Minibinder mutations against a bacterial GCN5-related N-acetyltransferase

The binder covered a surface of this acetyltransferase made up of one face of a helix, the loop after it and the neighbouring strands. Aromatic side chains filled the middle of the patch, with charged ones at either end.

Target sequence: MKDVVLRRAEERDIPEIYEHLHRDYVKKYFTENEKREWENHKKWYKFLINSPYFLLYILEDSRGQFLGQLKFELDGETAILSIYLSKSIRGKGMGKAAILKGIKELTLYSENIEIVLAYILEENEASIKTFEKSGFIFEKEEDYHGIEHLLYVKKLKS

Starting binder, 90 residues: SSTEAVLDRLADYFSKRPSSGKDDAKELKDFIKALFSGEVYEGVKKGKYTKEAFKKKLKENEGKYSERVVFAMNFVIDLLFEEVEEELKQ

Predicted complex (target, then binder):
């Protein structure tokens, strides 16, 4: 079994998520723009963490080290999955393990979810490969948040 | 402001949902416009309106909206009062 553990994100995780997603190198010299970005991130993640229509997980190793995050956006019988992995662990098979464990958690949370969607940028070959290895199948090209994506689909019931 | 950015993300979230959400997005945007109007905003600053009163009215009317929209509207109410509170500290 791959050394990847999922736990529900909590508000205390917001600073560490921000650090990894934004690659802030010198926080002690923050500009006004960086302060606004932090406040926006904090408010948005508070909404995500406290909403029953999002499932946000922290990905950790067995020692509690941050490996990434995994998110489901829920709407009826569909869930949209997104995943961020730390650069240090990419290409080591942890993406597939995290995705499959995340889908297991999703089905325990909501048994009425029938289909999982992943929107992947065409140039993101690593994600495409990871999702294909996780049993996702290309469906079509589709606009997502104003940008064309490849839509990959995994059906949870046959 | 950071509040404006969060409200934009929230509205965008509803407008980009693949299965539904067109009416949800419009309802949420109209709600945001109403709550952050100058008249309502100034009323909150002067203590004419309370957070509890807004939440009670939303609860009384929740049957008119989807559960997702009601949850988002509760969040918008929280943001309104946080924004006014921050302004009054200035």
């Amino acid at each position: 079994m791959k050394d990847v553990v999922l736990r529900r994100a909590e508000e205390r995780d917001i600073p560490e998520i921000y650090e990894h997603l934004h690659r802030d190198y010198v926080k002690k010299y923050f500009t006004e723009n960086e302060k606004r970005e932090w406040e926006n991130h904090k408010k948005w993640y508070k909404f995500l963490i406290n909403s029953p229509y999002f499932l946000l997980y922290i990905l950790e190793d067995s020692r509690g080290q941050f490996l990434g995050q995994l998110k489901f956006e829920l709407d009826g019988e569909t869930a949209i999955l997104s995943i961020y992995l730390s650069k240090s662990i990419r290409g080591k098979g942890m993406g597939k393990a995290a995705i499959l464990k995340g889908i297991k958690e999703l089905t325990l949370y909501s048994e009425n979810i029938e289909i999982v969607l992943a929107y992947i940028l065409e140039e993101n070959e690593a994600s495409i490969k990871t999702f294909e290895k996780s049993g996702f199948i290309f469906e079509k090209e589709e606009d997502y948040h104003g940008i064309e994506h490849l839509l990959y689909v995994k059906k949870l019931k046959s | 402001s950071s509040t404006e950015a969060v409200l934009d993300r929230l509205a965008d979230y509803f407008s980009k949902r693949p299965s539904s959400g067109k009416d949800d997005a419009k309802e949420l945007k109209d709600f945001i416009k109403a709550l952050f109007s100058g008249e309502v905003y100034e009323g909150v600053k002067k203590g004419k309106y309370t957070k509890e009163a807004f939440k009670k009215k939303l609860k009384e009317n929740e049957g008119k909206y989807s559960e997702r929209v009601v949850f988002a509207m509760n969040f918008v109410i929280d943001l309104l009062f946080e924004e006014v509170e921050e302004e009054l500290k200035q």

At the start, binder helices 1 and 5 lay against the target's Trp44, Phe47, Tyr53 and Phe54. The binder's N-terminus met target Glu39 and Lys43, and the loop after helix 1 reached target Glu73 and Asp75. All structures and outcomes here were computed, and none was confirmed by experiment. Each mutant was built on and compared with the working design, the best up to that point. Mutations always refer to the binder.

1. The pair p.Arg17Lys and p.Phe71Met ranked far worse. Loop residue Arg17 had formed salt bridges with target Glu73 and Asp75, while Phe71 in helix 5 had rested against target Phe47 and the stretch from Asn50 to Tyr53. The mutant could not be placed reliably. Methionine lacks the broad, flat face of a ring, but either mutation could have been responsible.

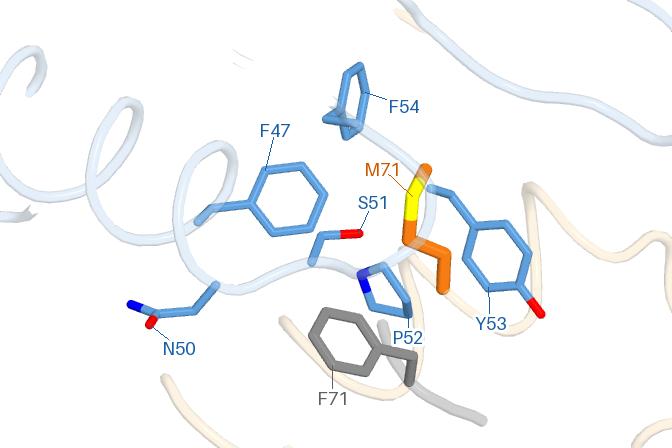
The p.Phe71Met site with target Phe47 and Asn50 to Phe54, showing the old side chain in gray, the new one in orange and target residues in blue. The close-ups each come from a single predicted structure, whose polar contacts are dashed; only those that persist from model to model count as bonds in the text.

2. With p.Leu10Gln, the modelled interaction got much weaker. Leu10 in helix 1 had lain against target Phe47, and no dependable pose emerged for glutamine. A polar amide probably suited this aromatic surface poorly.

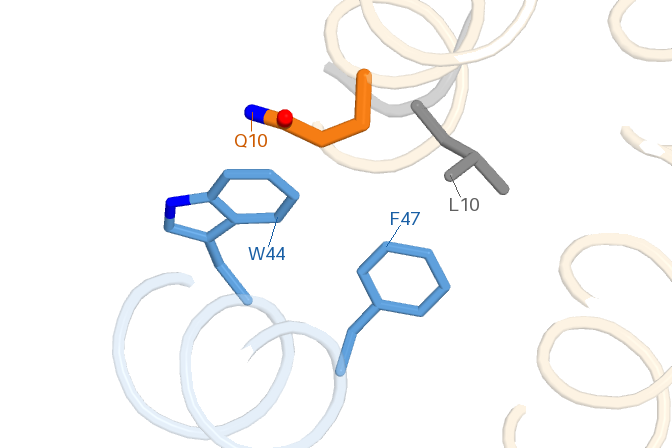
Binder p.Leu10Gln beside target Trp44 and Phe47.

3. The p.Arg17Asn mutant came out behind in the prediction, with an uncertain placement. Asparagine is shorter than arginine and may have been unable to keep the loop in contact with target Glu73 and Asp75.

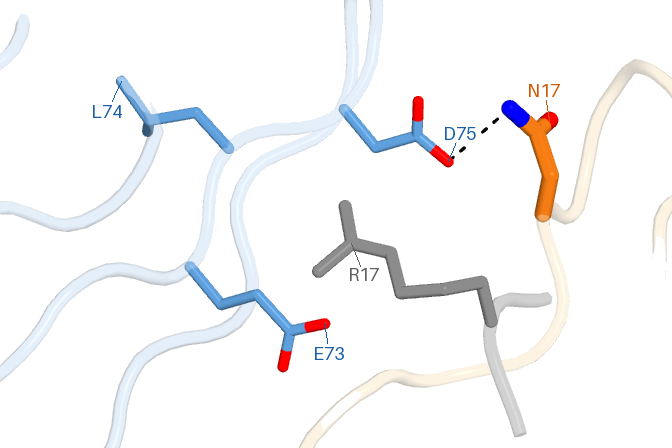
Binder p.Arg17Asn near target Glu73, Leu74 and Asp75.

4. Combining p.Ser2Thr with p.Phe75Leu ranked far worse. Ser2 had touched target Glu39 and hydrogen-bonded to Lys43, and Phe75 in helix 5 had met target Phe47. The new pose was unreliable. Threonine keeps a hydroxyl, so losing the aromatic ring seemed the likelier cause, though this was not tested alone.

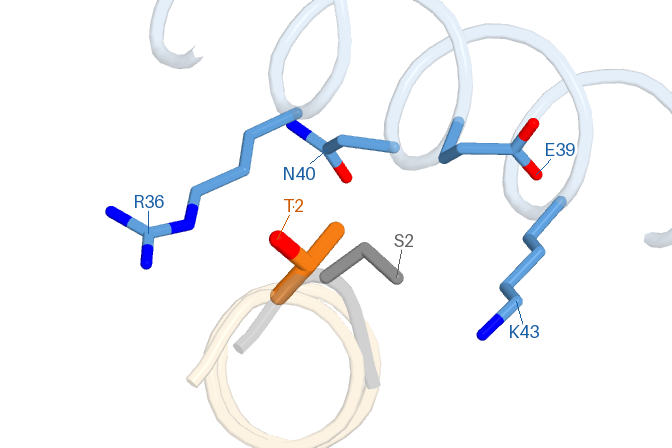
Binder p.Ser2Thr, laid onto the earlier design's pose, with target Arg36, Glu39, Asn40 and Lys43.

5. Together, p.Ser2Ala and p.His at position 17 (p.Arg17His) left the ranking about level. Ala2 still touched target Glu39, but binder positions 2 and 3 both lost their hydrogen bonds to Lys43, which gained a salt bridge with binder Glu82. His17 lay against target Asp75 without either of arginine's salt bridges. Those bridges were apparently dispensable here, perhaps because contact with Asp75 survived or the new bridge compensated. The starting sequence remained the working design.

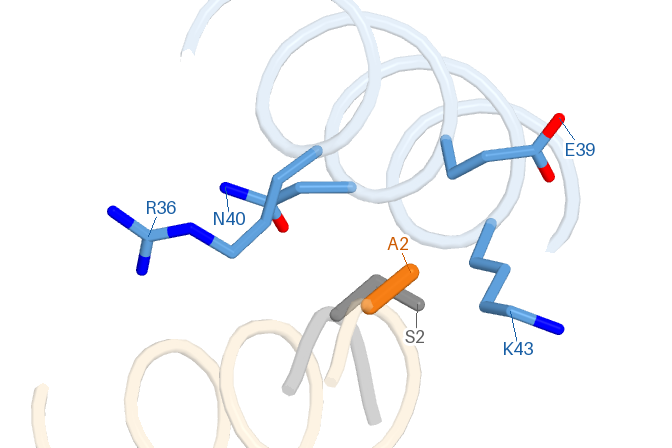
Binder p.Ser2Ala among target Arg36, Glu39, Asn40 and Lys43.

6. The modelled interaction weakened with p.Glu67Lys and p.Phe75Val. Glu67 in helix 5 had only grazed target Tyr53, whereas Phe75 had sat against Phe47. The mutant's position was unresolved. Valine may have been too small to cover Phe47, although the charge reversal at 67 could also have contributed.

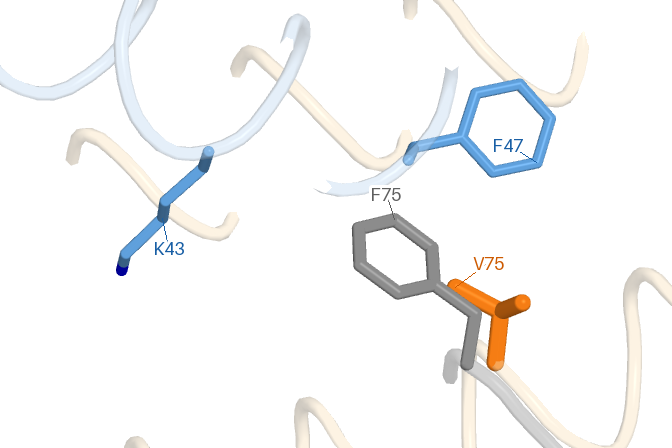
Binder p.Phe75Val with target Lys43 and Phe47.

7. A mutant carrying p.Arg9Gln and p.Ser19Val ranked about the same and was not kept. In helix 1, Gln9 preserved arginine's contact with target Trp44 and added a hydrogen bond to Asn40, which also gained a backbone hydrogen bond with binder Val6. In the loop, Val19 touched target Asp75 where serine had hydrogen-bonded to it. The gains and the loss may have cancelled.

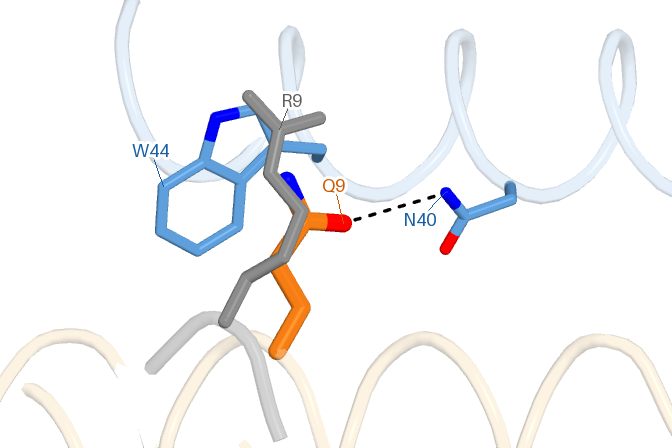
Binder p.Arg9Gln next to target Asn40 and Trp44.

8. The prediction put p.Leu10Trp with p.Glu67Met behind the working design. No trustworthy pose showed what replaced the contact of Leu10 with target Phe47, or the slight one of Glu67 with Tyr53. Tryptophan is hydrophobic but may have been too bulky, and its effect could not be separated from the methionine's.

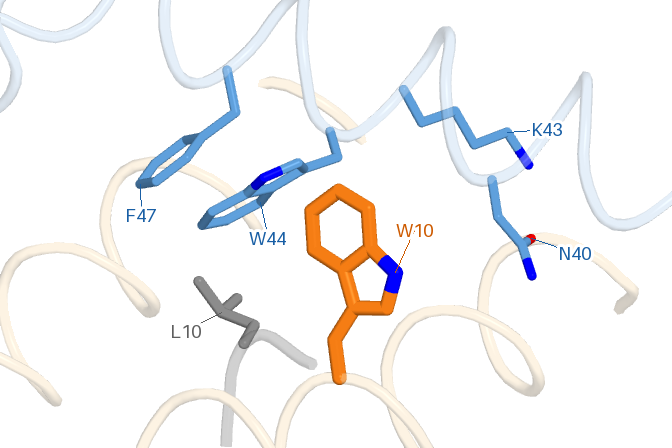
Binder p.Leu10Trp with target Asn40, Lys43, Trp44 and Phe47.

9. On its own, p.Leu10Ser ranked worse, and the binder's placement was doubtful. Small, polar serine presumably could not replace leucine's hydrophobic contact with target Phe47. Why it cost less than glutamine was unclear.

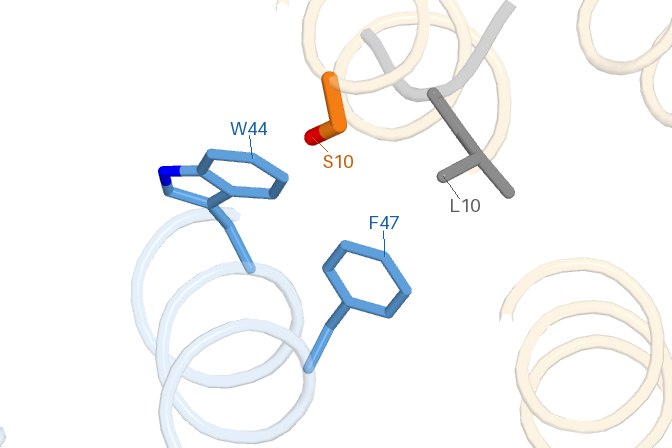
Binder p.Leu10Ser facing target Trp44 and Phe47.

10. With p.Leu10Glu and p.Tyr13Val, the modelled interaction became much weaker. The original residues, a turn apart on helix 1, had covered target Phe47 and Phe54 respectively. The mutant had no settled pose. A carboxylate beside one ring and a shorter side chain beside the other could each have done harm.

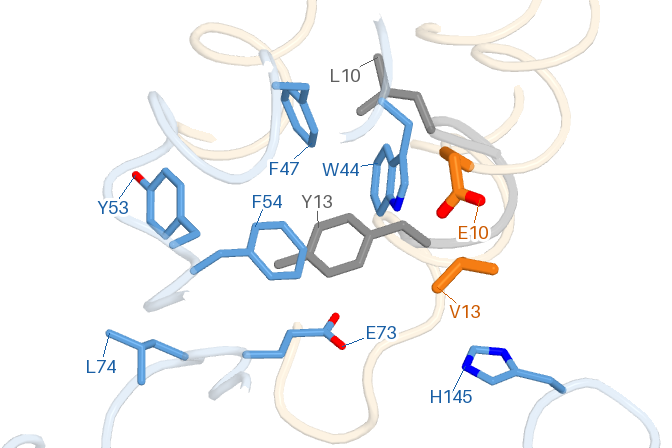
Binder p.Tyr13Val and p.Leu10Glu with target residues including Trp44, Phe47, Phe54 and Glu73.

11. The single mutation p.Phe71Glu came out far behind in the prediction, without a reliable pose. Phe71 had spanned target Phe47, Asn50, Ser51, Pro52 and Tyr53. Glutamate removed the ring and brought a charge that would probably be costly to bury on this uncharged patch.

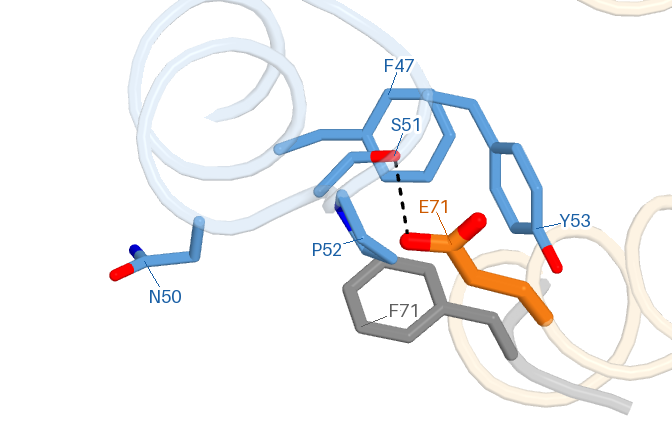
Binder p.Phe71Glu with target Phe47 and Asn50 to Tyr53.

12. Pairing p.Arg9Lys with p.Pro18Asp ranked worse. Arg9 had leaned on target Trp44, and loop residue Pro18 had just brushed Tyr119. The new arrangement was uncertain. Aspartate may have been unwelcome in a loop facing target Glu73 and Asp75, but the lysine could not be ruled out.

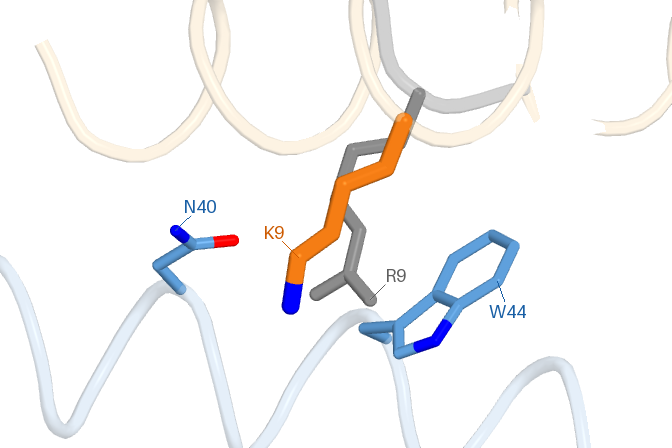
Binder p.Arg9Lys near target Asn40 and Trp44.

13. The p.Arg9Asn mutation made little difference to the modelled interaction and was not adopted. Asparagine still touched target Trp44, as arginine and glutamine had, suggesting that this contact needed neither a long side chain nor a positive charge.

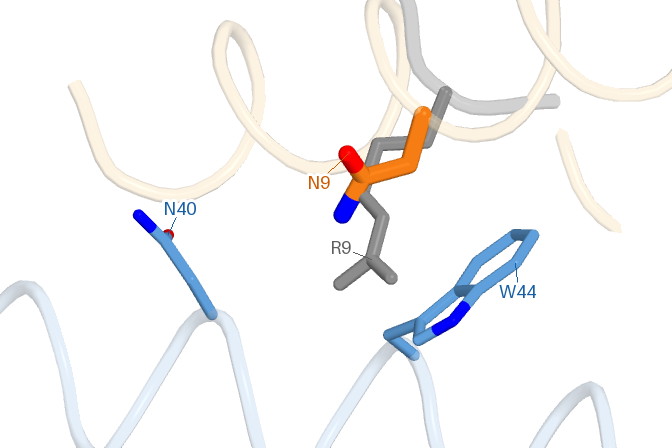
Binder p.Arg9Asn alongside target Asn40 and Trp44.

14. The combination of p.Leu10Ile and p.Phe71Leu ranked far worse. Both original residues had pressed on target Phe47, and the mutant could not be positioned with confidence. Since both replacements were hydrophobic, shape probably mattered at one or both sites: isoleucine branches closer to the backbone than leucine, and leucine lacks phenylalanine's flat ring.

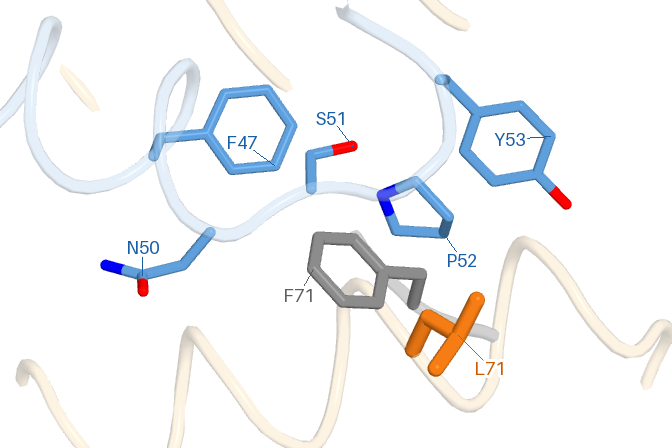
Binder p.Phe71Leu with target Phe47 and Asn50 to Tyr53.

15. With p.Pro18Lys and p.Arg68Met, the modelled interaction got stronger. Met68 in helix 5 gave up arginine's salt bridge to target Asp75, stayed against Tyr53 and added a backbone hydrogen bond with it. Where Pro18 had scarcely reached the target, Lys18 made a backbone hydrogen bond to Asp75. Binder Ser19 gained one too and packed against Asp75, while binder Lys16 left target His145. Replacing proline frees a backbone NH and may have let the loop settle, though the aspartate in mutant 12 would also have freed it. Neither mutation was tested alone, and both entered the working design.

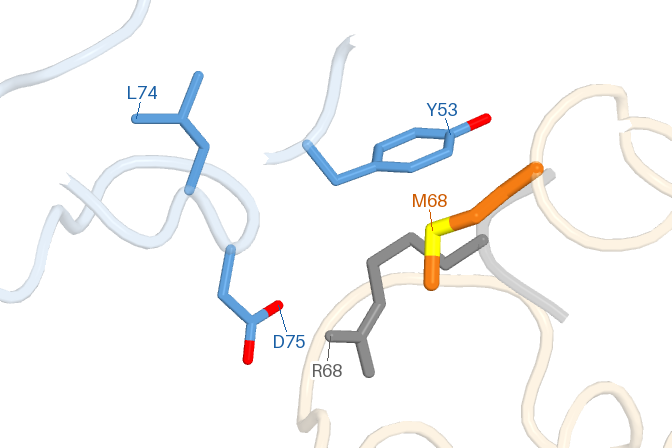
Binder p.Arg68Met with target Tyr53, Leu74 and Asp75.

16. Adding p.Thr3Ser and p.Glu83Asp came out ahead in the prediction. Ser3, at the start of helix 1, kept threonine's hydrogen bond to target Lys43. Asp83 in helix 5 formed a salt bridge with that lysine, which glutamate had hardly touched. Binder Tyr13 gained contact with target Glu73, and binder Ser2 lost its contact with Glu39. The shorter acid may have placed its charge better, but the credit could not be divided. Both mutations were carried forward.

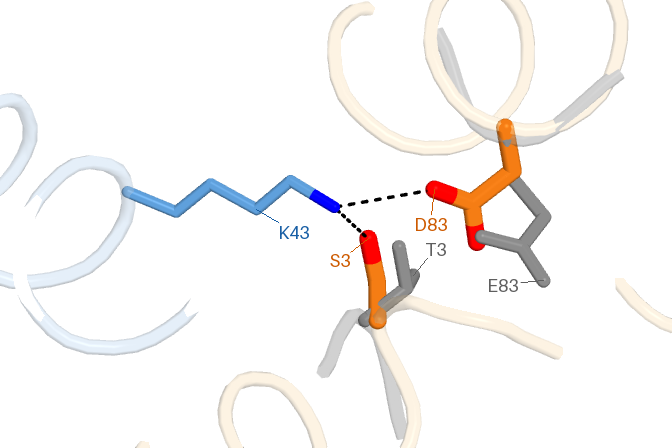
Binder p.Thr3Ser and p.Glu83Asp around target Lys43.

17. The p.Phe14Leu mutant ranked better and became the working design. Neither side chain at this helix 1 position made steady contact with the target, and the only change noted was the loss of the salt bridge between binder Arg17 and target Asp75. The contacts did not explain the gain, which may have reflected packing within the binder.

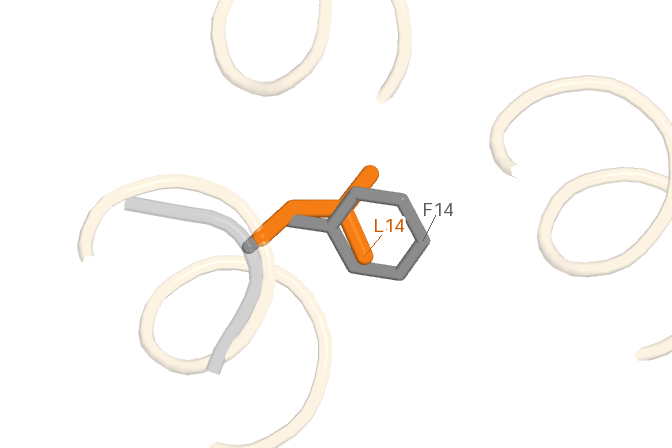
Binder p.Phe14Leu, with no target residue close enough to be drawn.

The best design carried p.Thr3Ser, p.Phe14Leu, p.Pro18Lys, p.Arg68Met and p.Glu83Asp. It ranked far better than the start, and its interface was predicted with confidence.

Final sequence: SSSEAVLDRLADYLSKRKSSGKDDAKELKDFIKALFSGEVYEGVKKGKYTKEAFKKKLKENEGKYSEMVVFAMNFVIDLLFEDVEEELKQ

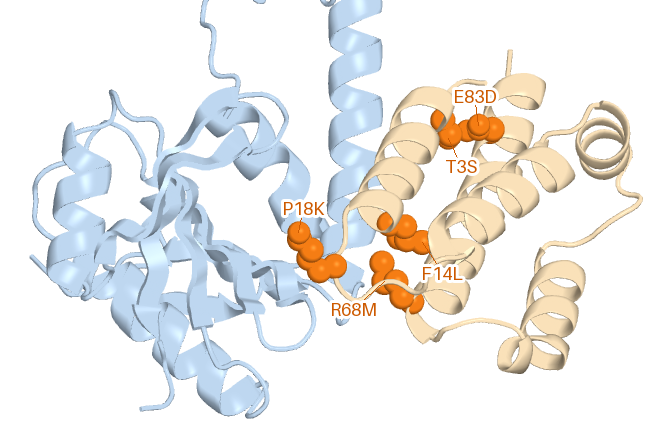
The final complex, with the target in pale blue, the binder in pale orange and side chains that differ from the start as orange spheres.

The predictions favored a closely fitted hydrophobic centre, with binder Leu10, Phe71 and Phe75 around target Phe47 and binder Tyr13 on target Phe54. The evidence was clearest for Leu10 and Phe71, where single polar or charged replacements ranked worse. Other hydrophobic residues at these four positions also came out behind, although always alongside a second mutation. Position 9, against target Trp44, accepted neutral amides as well as arginine.

At one edge, the predictions favored surrounding target Lys43 with the hydroxyls of binder Ser2 and Ser3, the side chain of Leu79 and the carboxylate of Asp83. At the other, they favored hydrogen bonds to target Asp75 from binder Lys18 and Ser19, with Met68 against target Tyr53 and Leu14 away from the interface. Binder Arg17 ended up touching Asp75 and hydrogen-bonding to the backbone of target Leu74, so keeping the loop in contact appeared to count for more than its original salt bridges. The changes to avoid, on these predictions, were polar or charged side chains in the centre, reshaping its hydrophobic residues, asparagine at 17 and, less certainly, an acid at 18.